The target is a cupin from Acetobacteraceae: MTSKTTATHHTVIDRAELRVTEWRLEPAAATGHHRHDFDYLVVPLTTGVLRAVAANGTTETPLTPGKPYFRKAGVEHDVINAGAAPLAFLEIELKDRPG

The starting binder is an antibody Fv: VH: QVQLVQSGAEVKKPGSSVKVSCKASGGILRKNPLSWVRQAPGQGLEWMGGILPLLGMINYAQKFQGRVTITADESTSTAYMELSSLRSEDTAVYYCARDESNPDGSQAIWGQGTMVTVSS VL: DIQMTQSPSTLSASVGDRVTITCRASRDIEDSLAWYQQKPGKAPKLLIYLASRLQSGVPSRFSGSGSGTEFTLTISSLQPDDFATYYCQQDFQFLLYTFGGGTKVEIK

Computed backbone of the complex, before any changes:
Amino acid sequence: MTSKTTATHHTVIDRAELRVTEWRLEPAAATGHHRHDFDYLVVPLTTGVLRAVAANGTTETPLTPGKPYFRKAGVEHDVINAGAAPLAFLEIELKDRPG
Amino acid sequence: QVQLVQSGAEVKKPGSSVKVSCKASGGILRKNPLSWVRQAPGQGLEWMGGILPLLGMINYAQKFQGRVTITADESTSTAYMELSSLRSEDTAVYYCARDESNPDGSQAIWGQGTMVTVSS
Amino acid sequence: DIQMTQSPSTLSASVGDRVTITCRASRDIEDSLAWYQQKPGKAPKLLIYLASRLQSGVPSRFSGSGSGTEFTLTISSLQPDDFATYYCQQDFQFLLYTFGGGTKVEIK
């Protein structure tokens, strides 16, 4: 079942070295299928549960505010708020730029 | 491709400290997480701590909290790991390692290792 | 710290055997799992990242599967070069990347 609601986002910082995007998802909202071009951190702003739907399976990741996790470039998935409350997180992409 | 070159072997007495360096040649240390991993003779790999210099983020495995200090000097592209209050069980090869990732692949780059021997 | 439980700790096998090594995470780590091969006196070599993606230059007889908490490394037909120790590592938790205890693959 696809979400009736699309996740919202806005870019907070966009520099040569990194990009920071704030994501907000209502219950059942989804980012849509996408592939990450950079290594990135997810920094939860709220408690919640993200469901990641990928070709190799579906997983659920609990979010704890202030406890970031890391994903490598090449991750390809659709991400859905699997919880009953709105959630938010920061996505910090680590750009591969010459110094 | 970046190479990680570590400082040479050391022999230390119990109770002292050791500081191992890891220089990134041909690249910039700043933007990739760098880890320190050790391996005692005949034992498995043990992650000790890591640093992401770009964001000033440092973390340590709980076992080493209070004894390990990891730093980086971006001007020389060198990371350091200092382990204090050495005991005989700290005898190990110490590695630095980092990942270089892109959408089409990942590379793991490991230093050659630094043998640290703790004996009286 | 996320704990990685790897089994078996040692296995004996012959050239041509199918070898399976398992790794269990103490919590859901999505597909943030790597497999390393290490031979004596050498630094570990990355085989698989993101649970199932084969690193460039690694023979196709190696494969990885799993997500969440359960992961498997498979060698479809063991070769002489594959007698080594294998480690799983989670890289889900930022700057806190724990290894499994290792699996030594020995000649039978």

The site spans strands and loops of the target, mixing acidic residues (E17, D37, D39, D96), basic ones (R35, R71, K72) and hydrophobic ones (L41, F70, V75, L94). Binder residues are marked VH or VL, all others belong to the target, and numbering is sequential along each chain. All structures, and all judgments of whether binding rises, falls or holds, are computed rather than measured. Each step is compared with the reference, the best design so far.

## Step 1: VH K31R and VL F94H

Q: The starting design has no reliable pose, so these residues have no known partners. Will the target be bound less tightly after VH K31R in CDR-H1 and VL F94H in CDR-L3?

A: Yes, less tightly, by prediction. The pose remains uncertain, leaving no contacts to explain why. The start stays the reference.

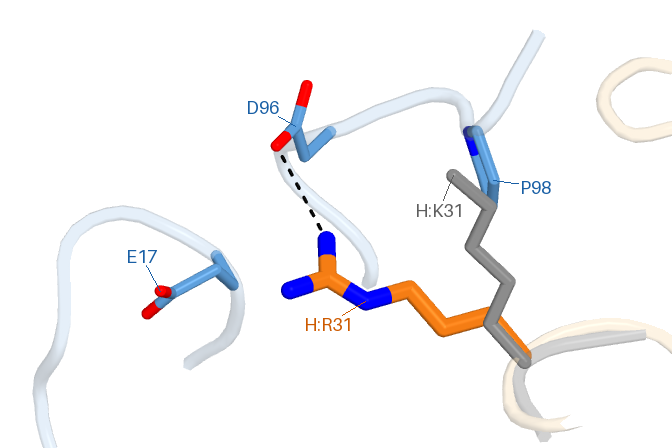
VH K31R near target E17, D96 and P98, with the old binder laid onto the new pose (old side chain gray, new orange, target blue). Only one of the repeated predictions is pictured each time, with dashes for its possible hydrogen bonds; some don't hold up in repeat predictions, and the text doesn't count them.

## Step 2: VH L29R

Q: VH L29, in CDR-H1, also has no assignable contacts. Is the VH L29R variant expected to keep, gain or lose binding?

A: Likely to gain a great deal, and it becomes the reference. A defined pose emerges, although the arginine only grazes target R97, too little to explain the gain.

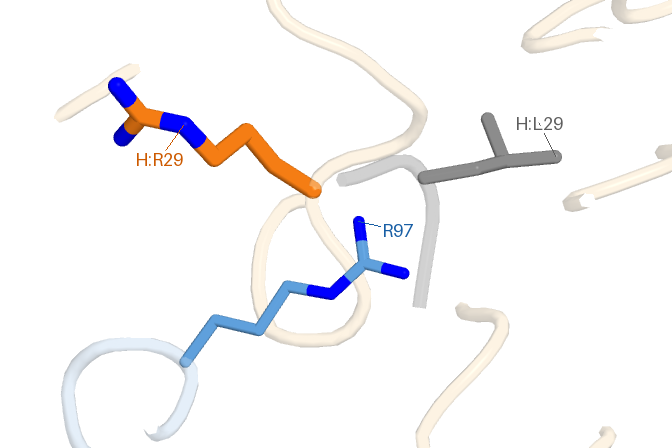
VH L29R beside target R97.

## Step 3: VH L55G

Q: VH L55, in CDR-H2, lightly brushes target L18 and L41. Does VH L55G make a better or a worse binder?

A: A far worse one, as modelled, with no dependable pose. Glycine may loosen the loop while removing hydrophobic cover.

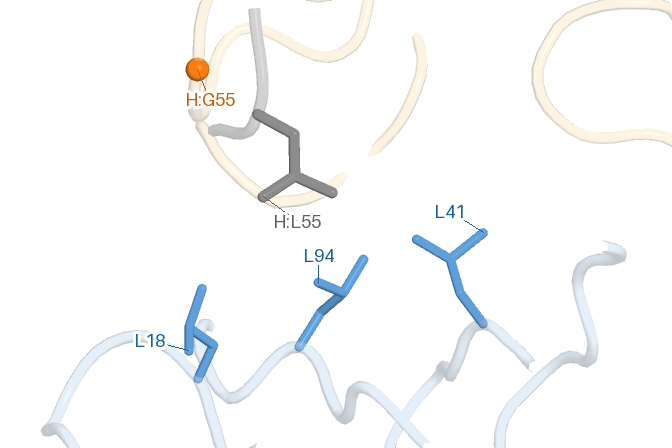
VH L55G with target L18, L41 and L94.

## Step 4: VH S101Y

Q: VH S101, in CDR-H3, hydrogen-bonds to target D39. Will binding be weaker after VH S101Y?

A: Yes, it is predicted to be much weaker. The binder can no longer be placed reliably, perhaps because the ring cannot fit where serine sits.

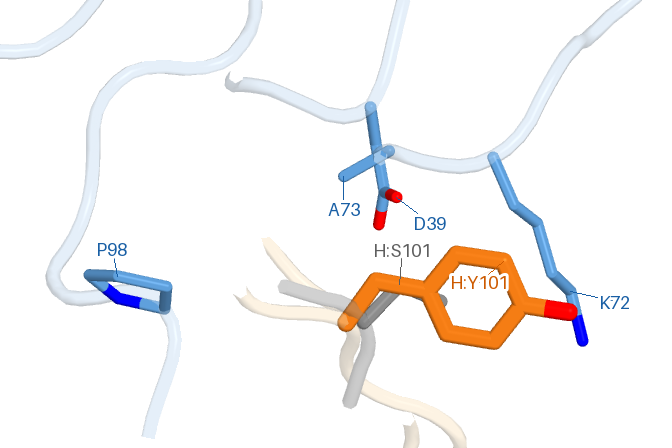
VH S101Y with target D39, K72 and A73.

## Step 5: VL S32Q

Q: VL S32, in CDR-L1, hydrogen-bonds to target R71. Should we expect VL S32Q to keep, gain or lose binding?

A: Likely to lose heavily, and no clear pose remains. Glutamine can also form hydrogen bonds, but may be too long here.

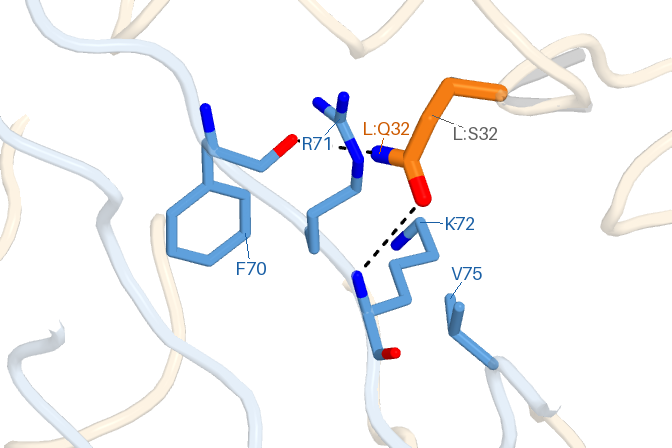
VL S32Q with target F70, R71 and K72.

## Step 6: VL D31N

Q: VL D31, in CDR-L1, forms a salt bridge with target R71. Is the binder better or worse with VL D31N?

A: Worse, by prediction. Asparagine offers R71 only a hydrogen bond, and framework residue VL S67 loses its bond to the target N56 backbone. New packing elsewhere, against target T59, T61 and P68, apparently cannot compensate.

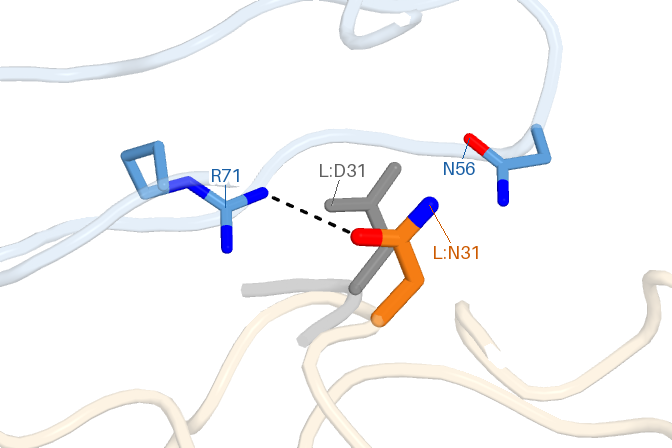
VL D31N with target N56 and R71.

## Step 7: VL S32K

Q: The reference retains VL S32 and its hydrogen bond to target R71. Will the target be held less tightly after VL S32K?

A: Yes, far less tightly in the model, with no settled pose. Lysine may repel R71, but neutral glutamine also fares badly, suggesting that size is the shared problem.

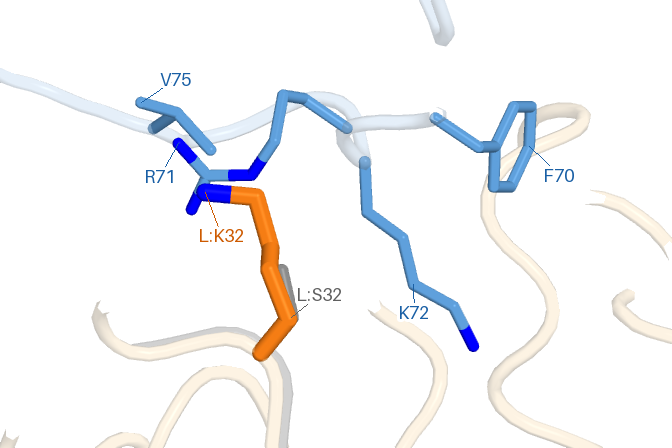
VL S32K laid onto the earlier design's pose, near target R71 and K72.

## Step 8: VH D99E and VH N102Q

Q: In CDR-H3, VH D99 forms a salt bridge with target K72, while VH N102 skims A73 and G74. Is binding kept, gained or lost with VH D99E and VH N102Q?

A: A large loss is predicted, and the pose becomes uncertain. Each side chain grows by one methylene, which may upset the fit, but neither can be blamed alone.

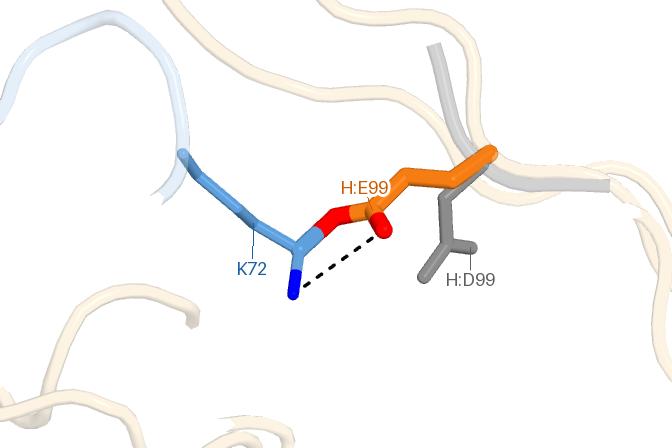
VH D99E beside target K72.

## Step 9: VH P33Y

Q: VH P33, in CDR-H1, just reaches target F70. Does VH P33Y give a better or a worse binder?

A: Neither; predicted binding stays comparable, and the reference keeps proline. Tyrosine finds no lasting target contact, so its bulk seems to add nothing.

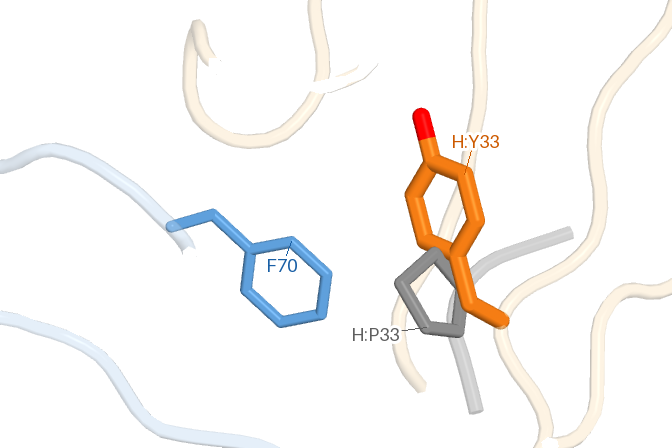
VH P33Y with target F70.

## Step 10: VL F92Y

Q: VL F92, in CDR-L3, rests against target Y69 and R71 and shares a backbone hydrogen bond with F70. Will VL F92Y weaken binding?

A: Yes, sharply, by prediction, leaving no trustworthy pose. The added hydroxyl may be crowded, or buried without a partner.

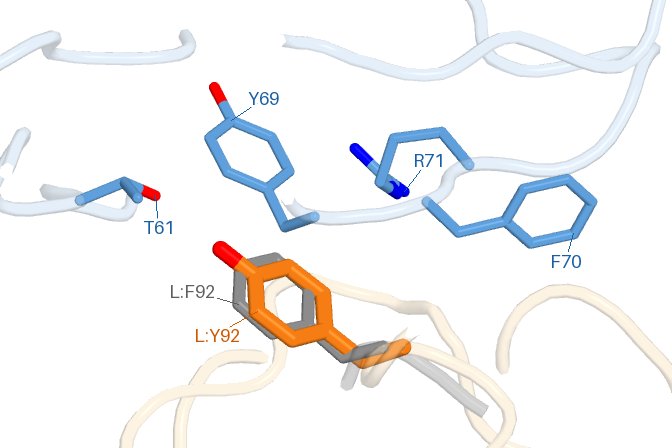
VL F92Y among target T61, Y69, F70 and R71.

## Step 11: VH L54F

Q: VH L54, in CDR-H2, lies against target E17. Is the VH L54F variant expected to keep, gain or lose binding?

A: Likely to lose a great deal, along with its defined pose. A broad, rigid ring may not fit leucine's space.

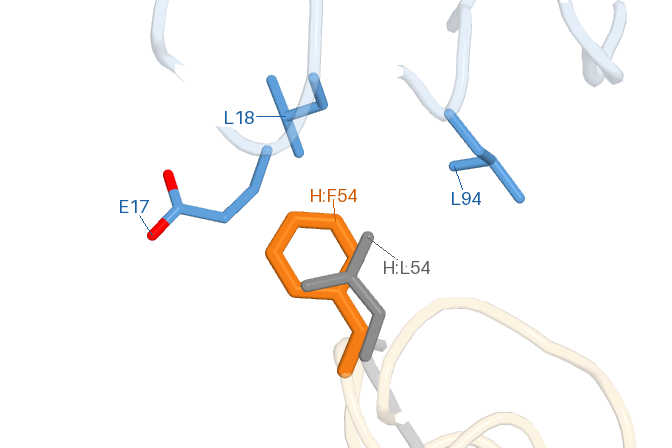
VH L54F with target E17, L18 and L94.

## Step 12: VL D31E

Q: VL D31 still pairs with target R71. Does VL D31E, which keeps the charge, make a better or a worse binder?

A: A worse one, as computed. Glutamate loses the salt bridge and only brushes target N56 and V75. VL S67 again loses its bond to N56, although VL F92 and VL F94 gain packing. Together with step 6, this suggests that the bridge needs both aspartate's charge and its length.

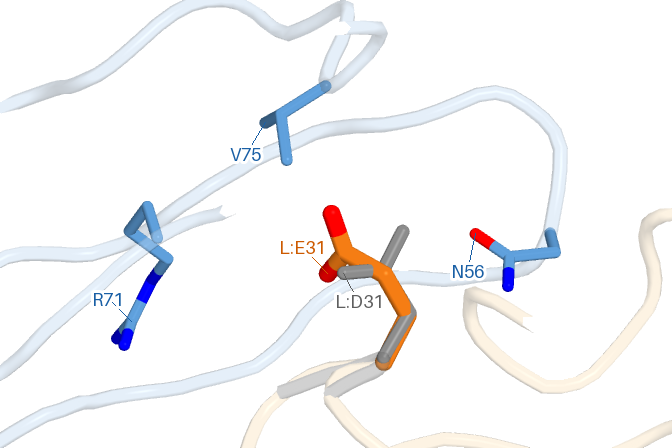
VL D31E with target N56, R71 and V75.

## Step 13: VH P103A

Q: VH P103, in CDR-H3, packs against target D37, and its backbone hydrogen-bonds to R35. Will the target be bound less tightly after VH P103A?

A: No, more tightly, by prediction, and the mutation joins the reference. Alanine keeps both contacts and adds a backbone-to-backbone hydrogen bond with D37, plausibly because it has the amide hydrogen that proline lacks. Salt bridges also appear from VH R30 to target E17 and from VH K31 to target D39.

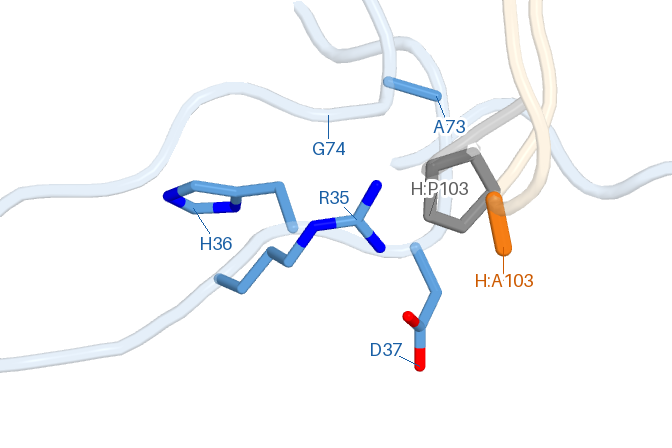
VH P103A with target R35, H36 and D37.

## Step 14: VL L50N

Q: VL L50, in CDR-L2, covers target G74 and V75. Should VL L50N keep, gain or lose binding?

A: It is likely to lose substantially. Asparagine makes only glancing contacts there and nearby, and the VL G66 backbone loses its hydrogen bond to target N56. This patch appears to prefer a nonpolar partner.

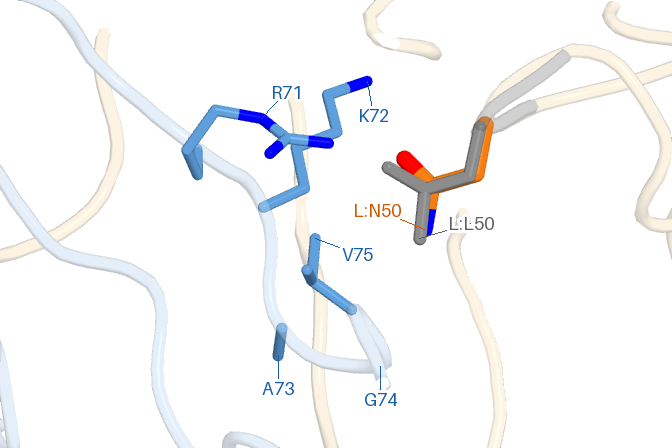
VL L50N with target K72, A73, G74 and V75.

## Step 15: VH K31R and VL F92Q

Q: VH K31 forms salt bridges with target D39 and D96 and lies along L94, K95 and D96. VL F92 packs against target Y69 and R71. Do VH K31R and VL F92Q make a better or a worse binder?

A: A worse one, in the model. Arginine keeps the packing but trades both bridges for a hydrogen bond to the D96 backbone. Glutamine keeps only the backbone bond to target F70. Either loss could be responsible.

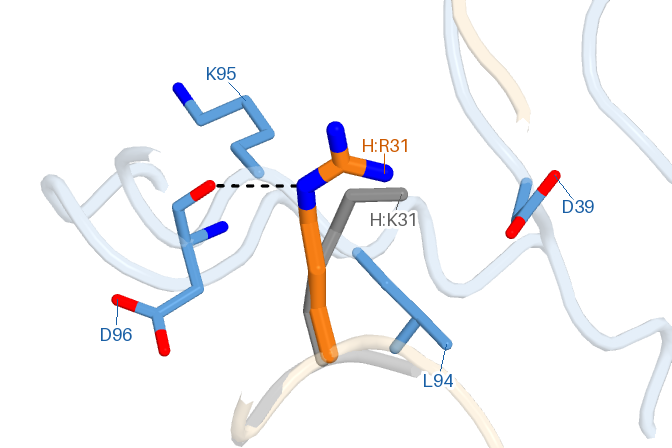
VH K31R with target D39, L94, K95 and D96.

## Step 16: VL E30A and VL S52D

Q: VL E30, in CDR-L1, hydrogen-bonds to target T61 and lies against R71 in a salt bridge. VL S52, in CDR-L2, grazes target N56. Will binding be weaker after VL E30A and VL S52D?

A: No, it is predicted to be stronger, and both are carried forward. Alanine only skims target T59 and R71, but VL D52 and VL D31 now hydrogen-bond to N56, while VL G66 lets go of it. The new bonds may outweigh those lost, though neither mutation is tested alone.

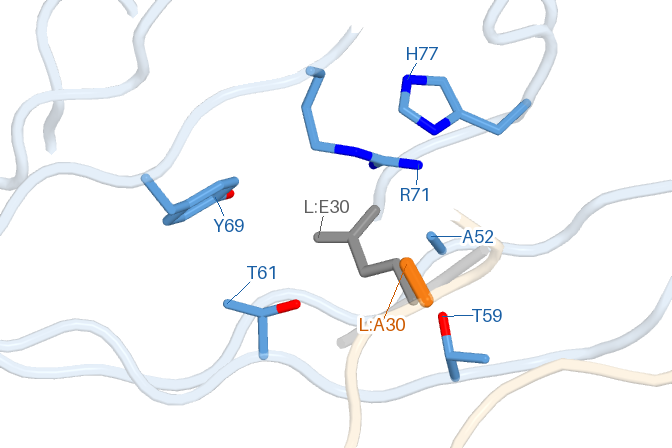
VL E30A with target T59, T61 and R71.

## Step 17: VH A103D

Q: VH A103 packs against target D37, and its backbone bonds to R35 and D37. Is VH A103D expected to keep, gain or lose binding?

A: Likely to lose binding. Both hydrogen bonds disappear, leaving faint contact with D37, whose negative charge probably repels the new aspartate.

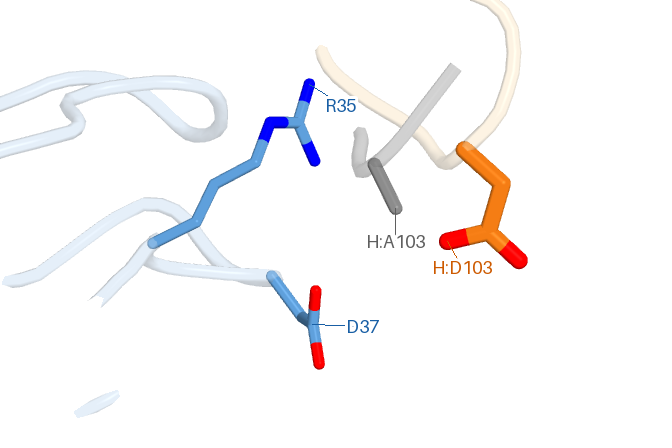
VH A103D with target R35 and D37.

## Step 18: VL Y97I

Q: VL Y97, in CDR-L3, makes slight contact with target F70. Is the binder better or worse with VL Y97I?

A: Better, by prediction, and it becomes the reference. Isoleucine has no stable target contact. Meanwhile, VH S101 loses its hydrogen bond to target D39, VH A103 its backbone bond to D37, and VL D91 its packing against K72. The contacts do not explain this gain.

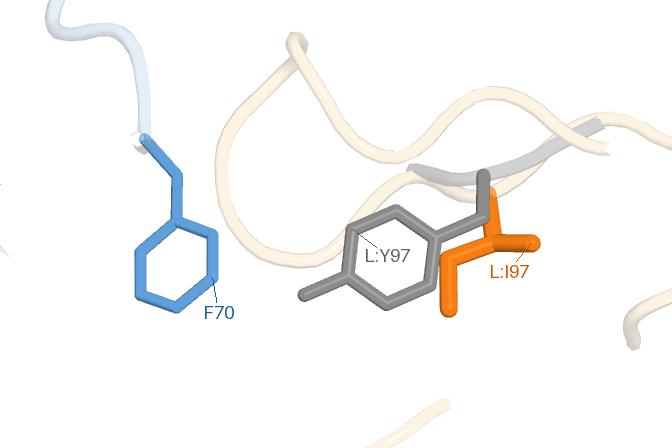
VL Y97I with target F70.

## What the target wants

The best design overall carries VH L29R, VH P103A, VL E30A, VL S52D and VL Y97I. It has a confidently modelled interface and is predicted to bind far better than the start.

Its sequence is: VH: QVQLVQSGAEVKKPGSSVKVSCKASGGIRRKNPLSWVRQAPGQGLEWMGGILPLLGMINYAQKFQGRVTITADESTSTAYMELSSLRSEDTAVYYCARDESNADGSQAIWGQGTMVTVSS VL: DIQMTQSPSTLSASVGDRVTITCRASRDIADSLAWYQQKPGKAPKLLIYLADRLQSGVPSRFSGSGSGTEFTLTISSLQPDDFATYYCQQDFQFLLITFGGGTKVEIK

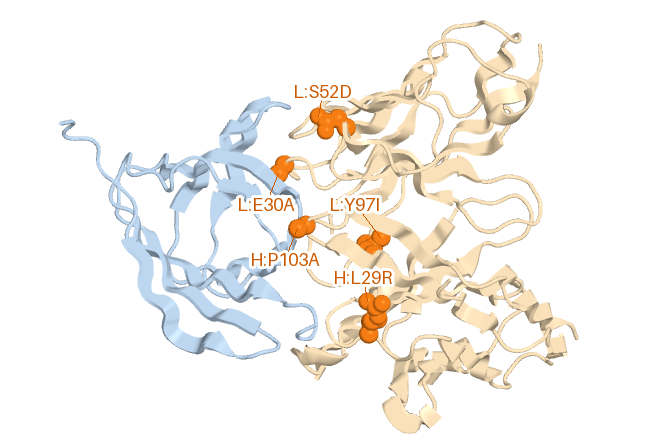
The final complex, with the target pale blue, the binder pale orange and side chains that differ from the start as orange spheres.

The predictions favor matched charges: basic VH R30 facing target E17, VH K31 facing D39 and D96, and aspartates at VL 31 for R71 and at VH 99 and VL 91 for K72. They also favor closely fitted hydrophobic side chains: VL L50 on target G74 and V75, VL F92 on T61, Y69 and R71, VL F94 on L41, P68 and F70, VH L52 on L94, and VH L54 against E17.

Small residues are preferred at VL 32, VH 101 and VH 103, and VL D52 supplies a hydrogen bond to target N56 in a favored pairing with VL A30. VH R29 and VL I97 help for reasons that remain unclear. The predictions argue against enlarging the contacting serines, VH L54 or VL F92, stripping VH L55 to glycine, making VL L50 polar, altering the charge or length of VL D31, and placing an acid beside target D37.